The target is a DUF4031 domain-containing protein from Cupriavidus sp. USMAA2-4.

Target sequence: MAIYVDDECIPWRGKQWCHLVADSLTELHEFARRLGLRRTWFQERSVYPHYDVTVSVRDKALTLGASMGDRSTIITCAKQLKAELYAERIAVPQS

Starting antibody Fv, numbered sequentially along each chain: VH: QVQLKESGPGLVAPSQSLSITCTVSGFSLTDYNVNWVRQPPGKGLEWLGMIEYNGDTSYNSALKSRLSISKDNSKSQVFLKMNSLHTDDTARYYCAREDRYGMGYWGQGTTLTVSS VL: DIQMTQSPASLSASVGETVTITCRASGNIYEFLAWYQQKQGKSPQLLVYYGSSLADGVPSRFSGSGSGTQYSLKINSLQPEDFGSYYCQHMSHDTVTFGGGTKLEIK

Here is the predicted structure of the unmutated complex.
Amino acid sequence: MAIYVDDECIPWRGKQWCHLVADSLTELHEFARRLGLRRTWFQERSVYPHYDVTVSVRDKALTLGASMGDRSTIITCAKQLKAELYAERIAVPQS
Amino acid sequence: QVQLKESGPGLVAPSQSLSITCTVSGFSLTDYNVNWVRQPPGKGLEWLGMIEYNGDTSYNSALKSRLSISKDNSKSQVFLKMNSLHTDDTARYYCAREDRYGMGYWGQGTTLTVSS
Amino acid sequence: DIQMTQSPASLSASVGETVTITCRASGNIYEFLAWYQQKQGKSPQLLVYYGSSLADGVPSRFSGSGSGTQYSLKINSLQPEDFGSYYCQHMSHDTVTFGGGTKLEIK
């Protein structure tokens, strides 16, 4: 199990935002719950699926066992999440 | 445009059950959480519970034994049911669409009076 | 569950004054806090989300601030339309908690 955050710190609406990713959707969503994030905040339709977290929530994530991830790690995780989302889509008919 | 509208019985006797319907438009219930909030006359806001986009529910722990929230995605309706009413349940009842990090859209609310 | 303590419960002020309303959480809420305005007879309206981000259409005389357990809503240069009630609200993954409210009245 591995949960990663980056240090991108993108400014938006007066805060700095980082990305939270993981090796799988199950791990990601369970960890996000522990952070206090809601499932609807997941950026499912992004090119690189992720949760957005502020610096303070990133620091909480590190305390709870997330690791700092470099760019290649973040991209690798996001690609795996994207593949998992696609597999879920074709396994359950869209209504 | 996003709209929510509550409709309910208006007046109910103690010990009876409440059913309130929130009818939504301008968005899909499969994409957003909907929250229920009430406000007794002259008092503050009290969260009752929510139903998530996927149908999962969460409730105010103090009221959980009496509450049930459900929805019909195809009819764009969310339902609040509350059992064993007492006069303290007299309030204005709101449904609100949860936007990212807050409740950005509220219905006008519907008043429930619990009185014999 | 997190408790939200909002103060003051009521406040009288004149047009043109600056007022501050506070919320204290019983534990760290990591800026998962919103502020709402409710004018008499109306539904609540979102003013601030995530501690300090202004909702669309909200005048810049409103500002939210804080971190950890302590948060504030500041209203600079009060206007007649600002009188009413104000609520803070914390949101976790499965719970919402409102503060007790602050009634802002004209002096």

All structures and outcomes here are computed predictions, untested at the bench.

## Serine to threonine

VL Ser52 hydrogen-bonds to target Lys15. How does S52T affect predicted binding?

It is essentially unaltered. Thr52 only grazes target Arg13 and Lys15, so the hydrogen bond seems dispensable. The starting design remains the current lead.

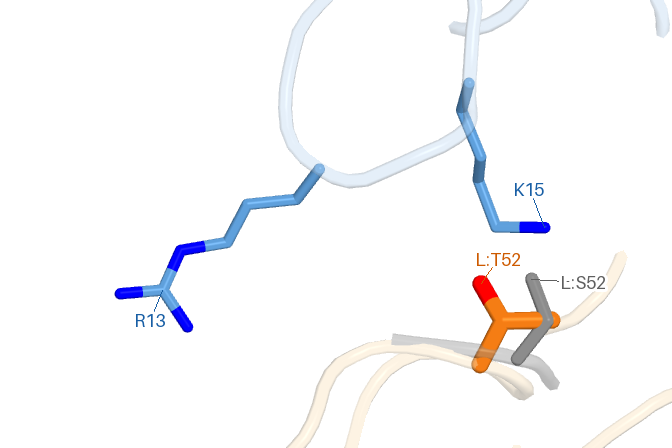
VL S52T near target Arg13 and Lys15, with the old side chain gray, the new one orange and the target blue. Only one of the repeated predictions is pictured each time, with dashes for its possible hydrogen bonds; a bond that most other predictions lack is treated as absent in the text.

## Two tryptophans

VH Glu98 forms a salt bridge with target Arg38, and VL Glu31 with target Lys15. Does VH E98W with VL E31W gain or lose predicted affinity?

It loses heavily, and no reliable complex emerges. Replacing two charge pairs with bulky rings probably suits this basic surface poorly.

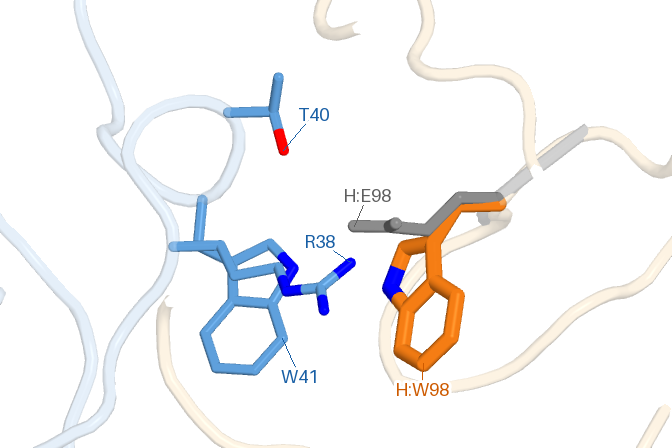
VH E98W laid onto the lead's pose, beside target Arg38, Thr40 and Trp41.

## Across the VL loops

VL Tyr30 rests on target Lys60, VL Tyr50 contacts target Lys15, Trp17 and Thr54, and VL Ser92's backbone hydrogen-bonds to target Arg38. Would Y30F, Y50L and S92Y together outperform the current lead?

Yes, by a wide predicted margin, and all three are kept. Phe30 spreads across target Ser56, Val57 and Lys60. Leu50 retains Trp17 and the backbone bond to Lys15. Tyr92 lies against target Leu35 and Gly36, hydrogen-bonding to Leu35's backbone. Broader packing may explain the gain, though no mutation can claim it alone.

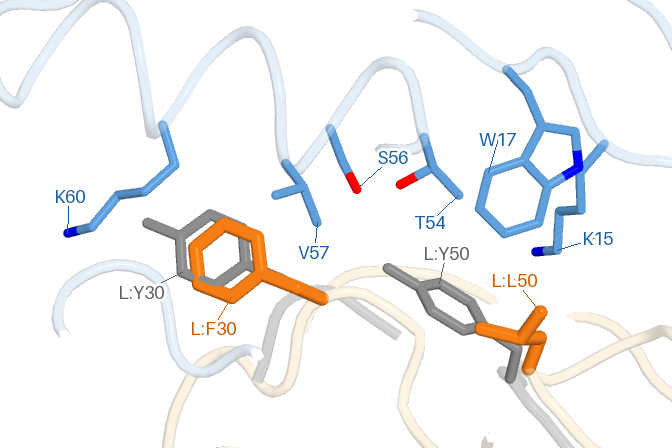
VL Y50L and Y30F with target Lys15, Trp17, Thr54, Ser56, Val57 and Lys60.

## Threonine in a new setting

VL Ser52 now just brushes target Gly14 and Lys15. What does S52T do here?

Predicted binding holds steady. Thr52 again makes only glancing contact, and although VL Asp94 gains a salt bridge with target Arg33, the lead stands.

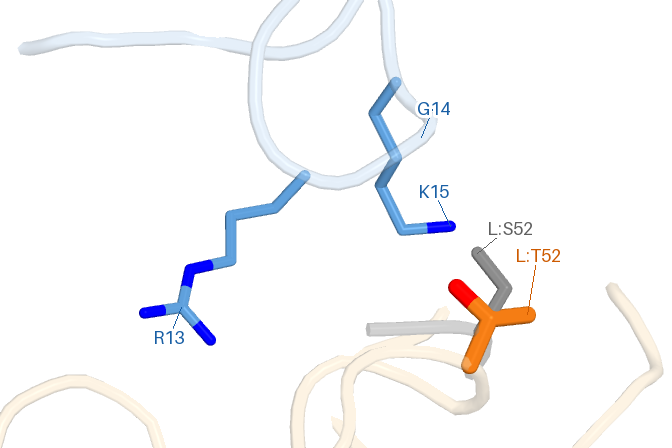
VL S52T near target Arg13, Gly14 and Lys15.

## Replacing two rings

VH Tyr53 packs against target Arg39 and Thr40. VL His93 sits on target Gly36, its backbone bonding to Gly36 and Arg38. Does VH Y53I with VL H93D gain or lose affinity?

Neither, by prediction. Ile53 keeps Thr40, and Asp93 keeps both backbone bonds, which likely need no particular side chain. The lead is unchanged.

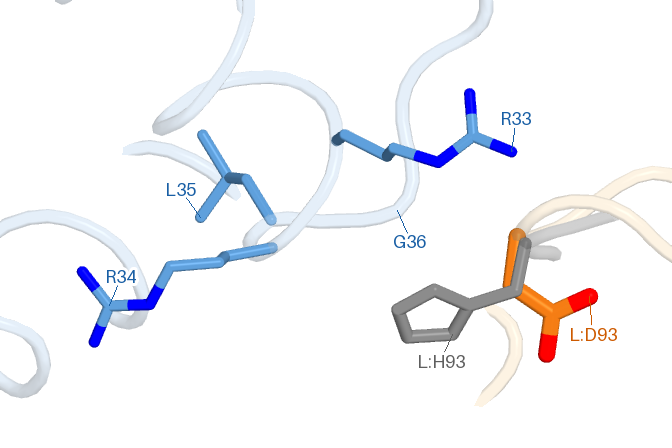
VL H93D beside target Arg33, Arg34, Leu35 and Gly36.

## Two phenylalanines

VL Leu50 packs against target Trp17, and VL Tyr92 hydrogen-bonds to target Leu35. True or false: L50F with Y92F would beat the current lead.

False: it is predicted to do far worse. Phe92 still packs but lacks the hydroxyl that bonded to Leu35, while Phe50 puts a ring against target Lys15 and Trp17. The missing bond, the added bulk or both could be responsible.

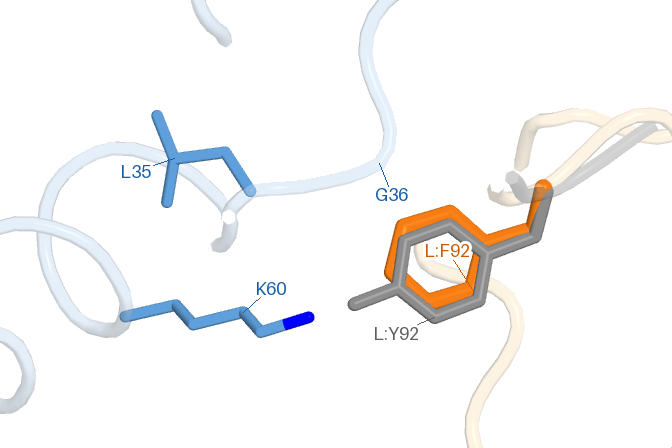
VL Y92F with target Leu35, Gly36 and Lys60.

## Aspartate to isoleucine

VL Asp56 forms a salt bridge with target Arg13. What is the effect of D56I?

Modelled binding barely moves, so the lead stays. Ile56 makes no lasting contact, suggesting that this charge pair contributes little.

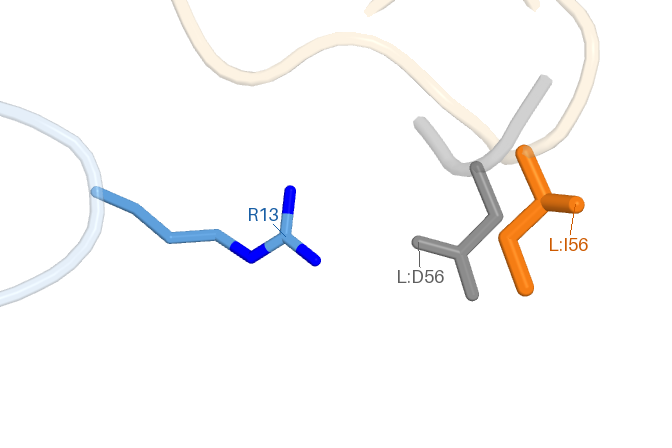
VL D56I and target Arg13.

## Two tyrosines and an acid

VH Tyr53 covers target Arg39 and Thr40, VH Tyr101 meets target Trp17 and Trp41, and VL Asp56 pairs with target Arg13. Do VH Y53T, VH Y101I and VL D56E together raise or lower affinity?

They lower predicted affinity. Thr53 and Ile101 hardly reach the target, and Glu56 has no stable partner. Since VL Asp56 was already replaceable, lost packing in VH is the likelier cause.

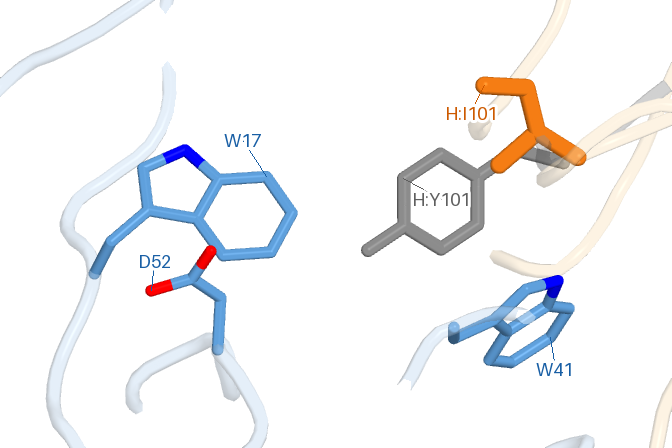
VH Y101I with target Trp17, Trp41 and Asp52.

## Leucine, arginine and glycine

VH Met50 lies against target Arg38, VL Glu31 pairs with target Lys15, and VL Leu54's backbone bonds to target Arg13. Would VH M50L with VL E31R and L54G outperform the current lead?

No, predicted binding is far worse, with no trustworthy pose. Arg31 could repel Lys15, although the other mutations may share the blame.

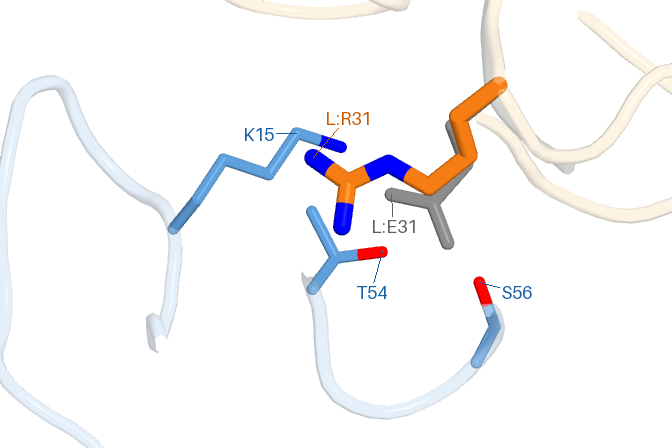
VL E31R laid onto the lead's pose, near target Lys15, Thr54 and Ser56.

## A framework position

VL Tyr49 only skims target Trp12 and Arg13. How does Y49L affect binding?

Predicted binding improves, making this mutant the current lead. Leu49 packs against Arg13, which also gains a hydrogen bond from VL Ser53, and VH Tyr53 now bonds to target Arg39. The smaller leucine probably lets Arg13 settle more snugly.

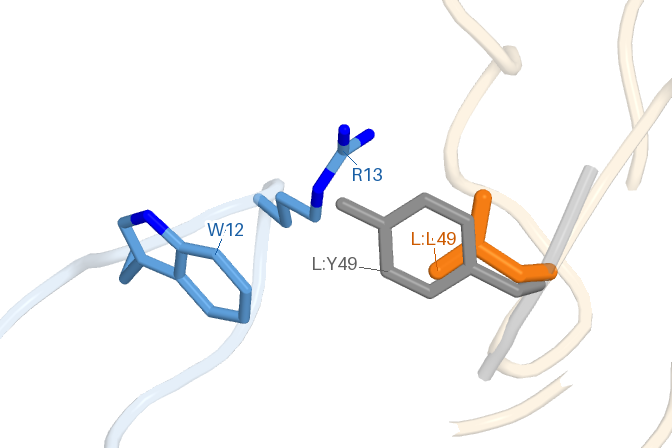
VL Y49L with target Trp12 and Arg13.

## Serine to alanine

VH Ser58 has no consistent target contact. Does S58A gain or lose affinity?

Neither, in the prediction. Ala58 is equally uninvolved, and although VH Tyr53's bond to target Arg39 disappears, the mutant ties and the lead stays.

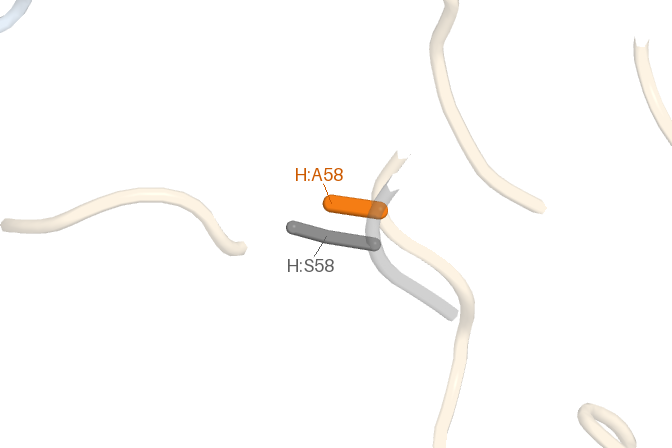
VH S58A, with no target residue close enough to draw.

## Glutamine and leucine

VL Ser53 hydrogen-bonds to target Arg13, and VL His93 sits on target Gly36. True or false: S53Q with H93L would beat the current lead.

False: it is expected to underperform. Leu93 preserves the histidine's contacts, but Gln53 loses the hydrogen bond and VL Leu49 slips off Arg13. The longer glutamine may disturb that fit.

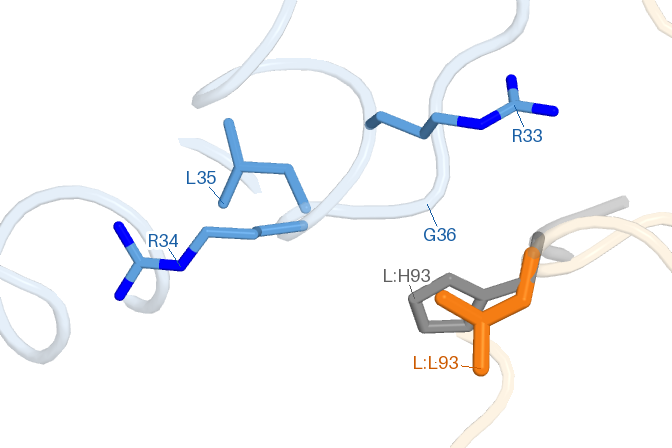
VL H93L beside target Arg33, Arg34, Leu35 and Gly36.

## Small polar side chains

VH Asn33 grazes target Thr40, and VL Val96 grazes target Arg38. What do VH N33S and VL V96T do together?

They improve predicted binding, and both are carried forward. Neither new residue makes much contact, so the effect looks indirect. VH Asp31 and Arg100 gain salt bridges with target Arg45 and Asp52, respectively, and VH Glu52 packs against target Arg39.

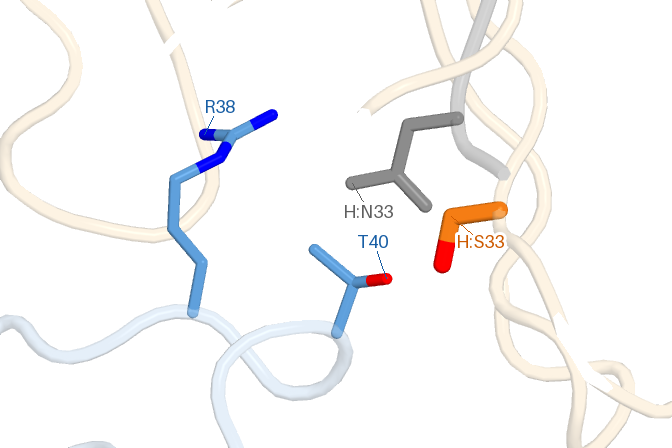
VH N33S near target Arg38 and Thr40.

## Tyrosine in each chain

VH Asp31 pairs with target Arg45, and VL Phe30 covers target Ser56, Val57 and Lys60. Does VH D31Y with VL F30Y gain or lose affinity?

Predicted affinity is about the same, leaving the lead in place. Tyr31 trades the salt bridge for packing against Arg45, and Tyr30 keeps the same partners, so either ring seems to serve at VL 30.

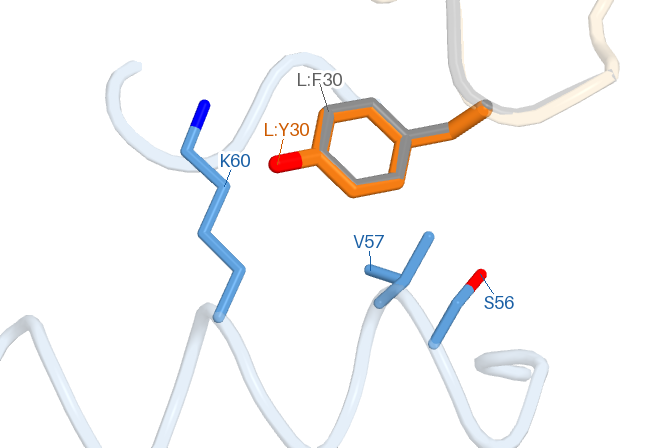
VL F30Y with target Ser56, Val57 and Lys60.

## Three large side chains

VH Tyr53 contacts target Arg39 and Thr40. VL Phe32 nestles against target Leu37, Trp41 and Val57, and VL Leu50 against target Arg13 and Trp17. Would VH Y53W with VL F32R and L50W outperform the current lead?

No, it is predicted to fall far short. Both tryptophans reach more residues, but Arg32 gives up Leu37 and Val57, and VL Phe30 loses target Ser56 and Val57. Placing a charge in this hydrophobic patch is a plausible cause.

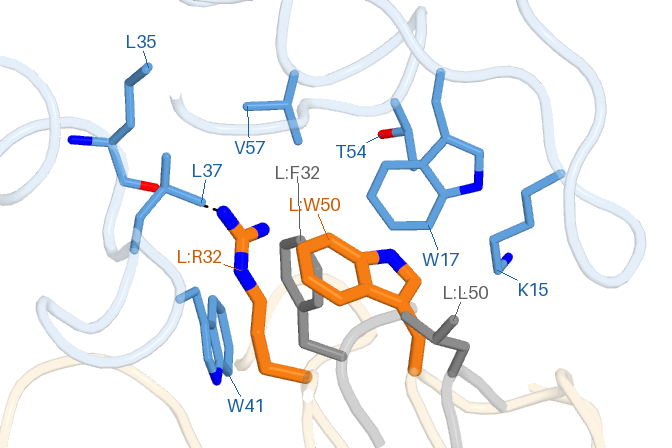
VL L50W and F32R with target Lys15, Trp17, Leu37, Trp41 and Val57.

## Neighbours in CDR-L1

VL Glu31 pairs with target Lys15, while VL Phe32 covers target Leu37, Trp41 and Val57. How do E31H and F32S affect binding?

Predicted binding suffers. His31 touches Lys15 without a salt bridge, and Ser32 scarcely reaches Trp41. Either loss could explain the drop.

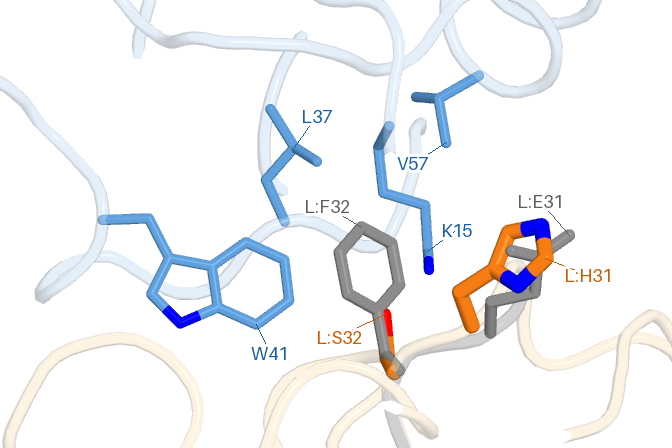
VL F32S and E31H with target Lys15, Leu37, Trp41 and Val57.

## What this target wants

The best design carries VH N33S and VL Y30F, Y49L, Y50L, S92Y and V96T, and is predicted to bind far better than the start.

Its sequence: VH: QVQLKESGPGLVAPSQSLSITCTVSGFSLTDYSVNWVRQPPGKGLEWLGMIEYNGDTSYNSALKSRLSISKDNSKSQVFLKMNSLHTDDTARYYCAREDRYGMGYWGQGTTLTVSS VL: DIQMTQSPASLSASVGETVTITCRASGNIFEFLAWYQQKQGKSPQLLVLLGSSLADGVPSRFSGSGSGTQYSLKINSLQPEDFGSYYCQHMYHDTTTFGGGTKLEIK

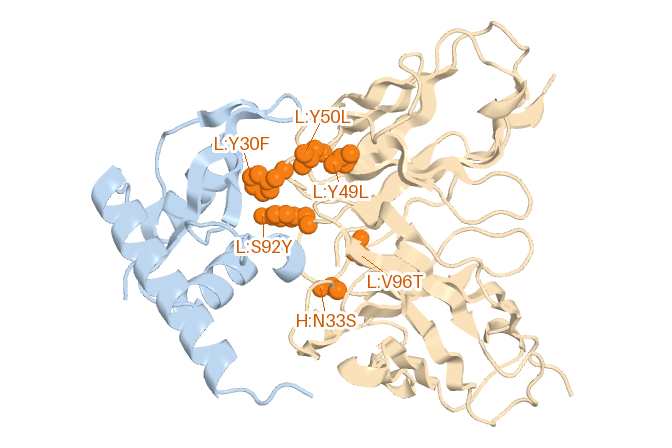
The final complex, with the target pale blue, the binder pale orange and mutated side chains as orange spheres.

The predictions favor aromatic rings at VL 30, VL 32 and VH 101, covering the target's Trp17, Leu37, Trp41 and Val57, and a tyrosine at VL 92 that can bond to target Leu35's backbone. Around target Arg13, they favor compact residues: VL Leu49, Leu50 and Ser53. They also favor keeping VH Glu98 opposite target Arg38 and VL Glu31 opposite target Lys15, with small polar residues at VH 33 and VL 96. Most of these preferences are inferred from combined mutations; VL Leu49 is the only gain shown in isolation.

VL 52, VL 56 and VH 58 look tolerant, and VL 93 seems to work mainly through its backbone. The changes to avoid, by these predictions, are removing the two glutamates, putting a small or charged residue at VL 32, and adding bulk at VL 50.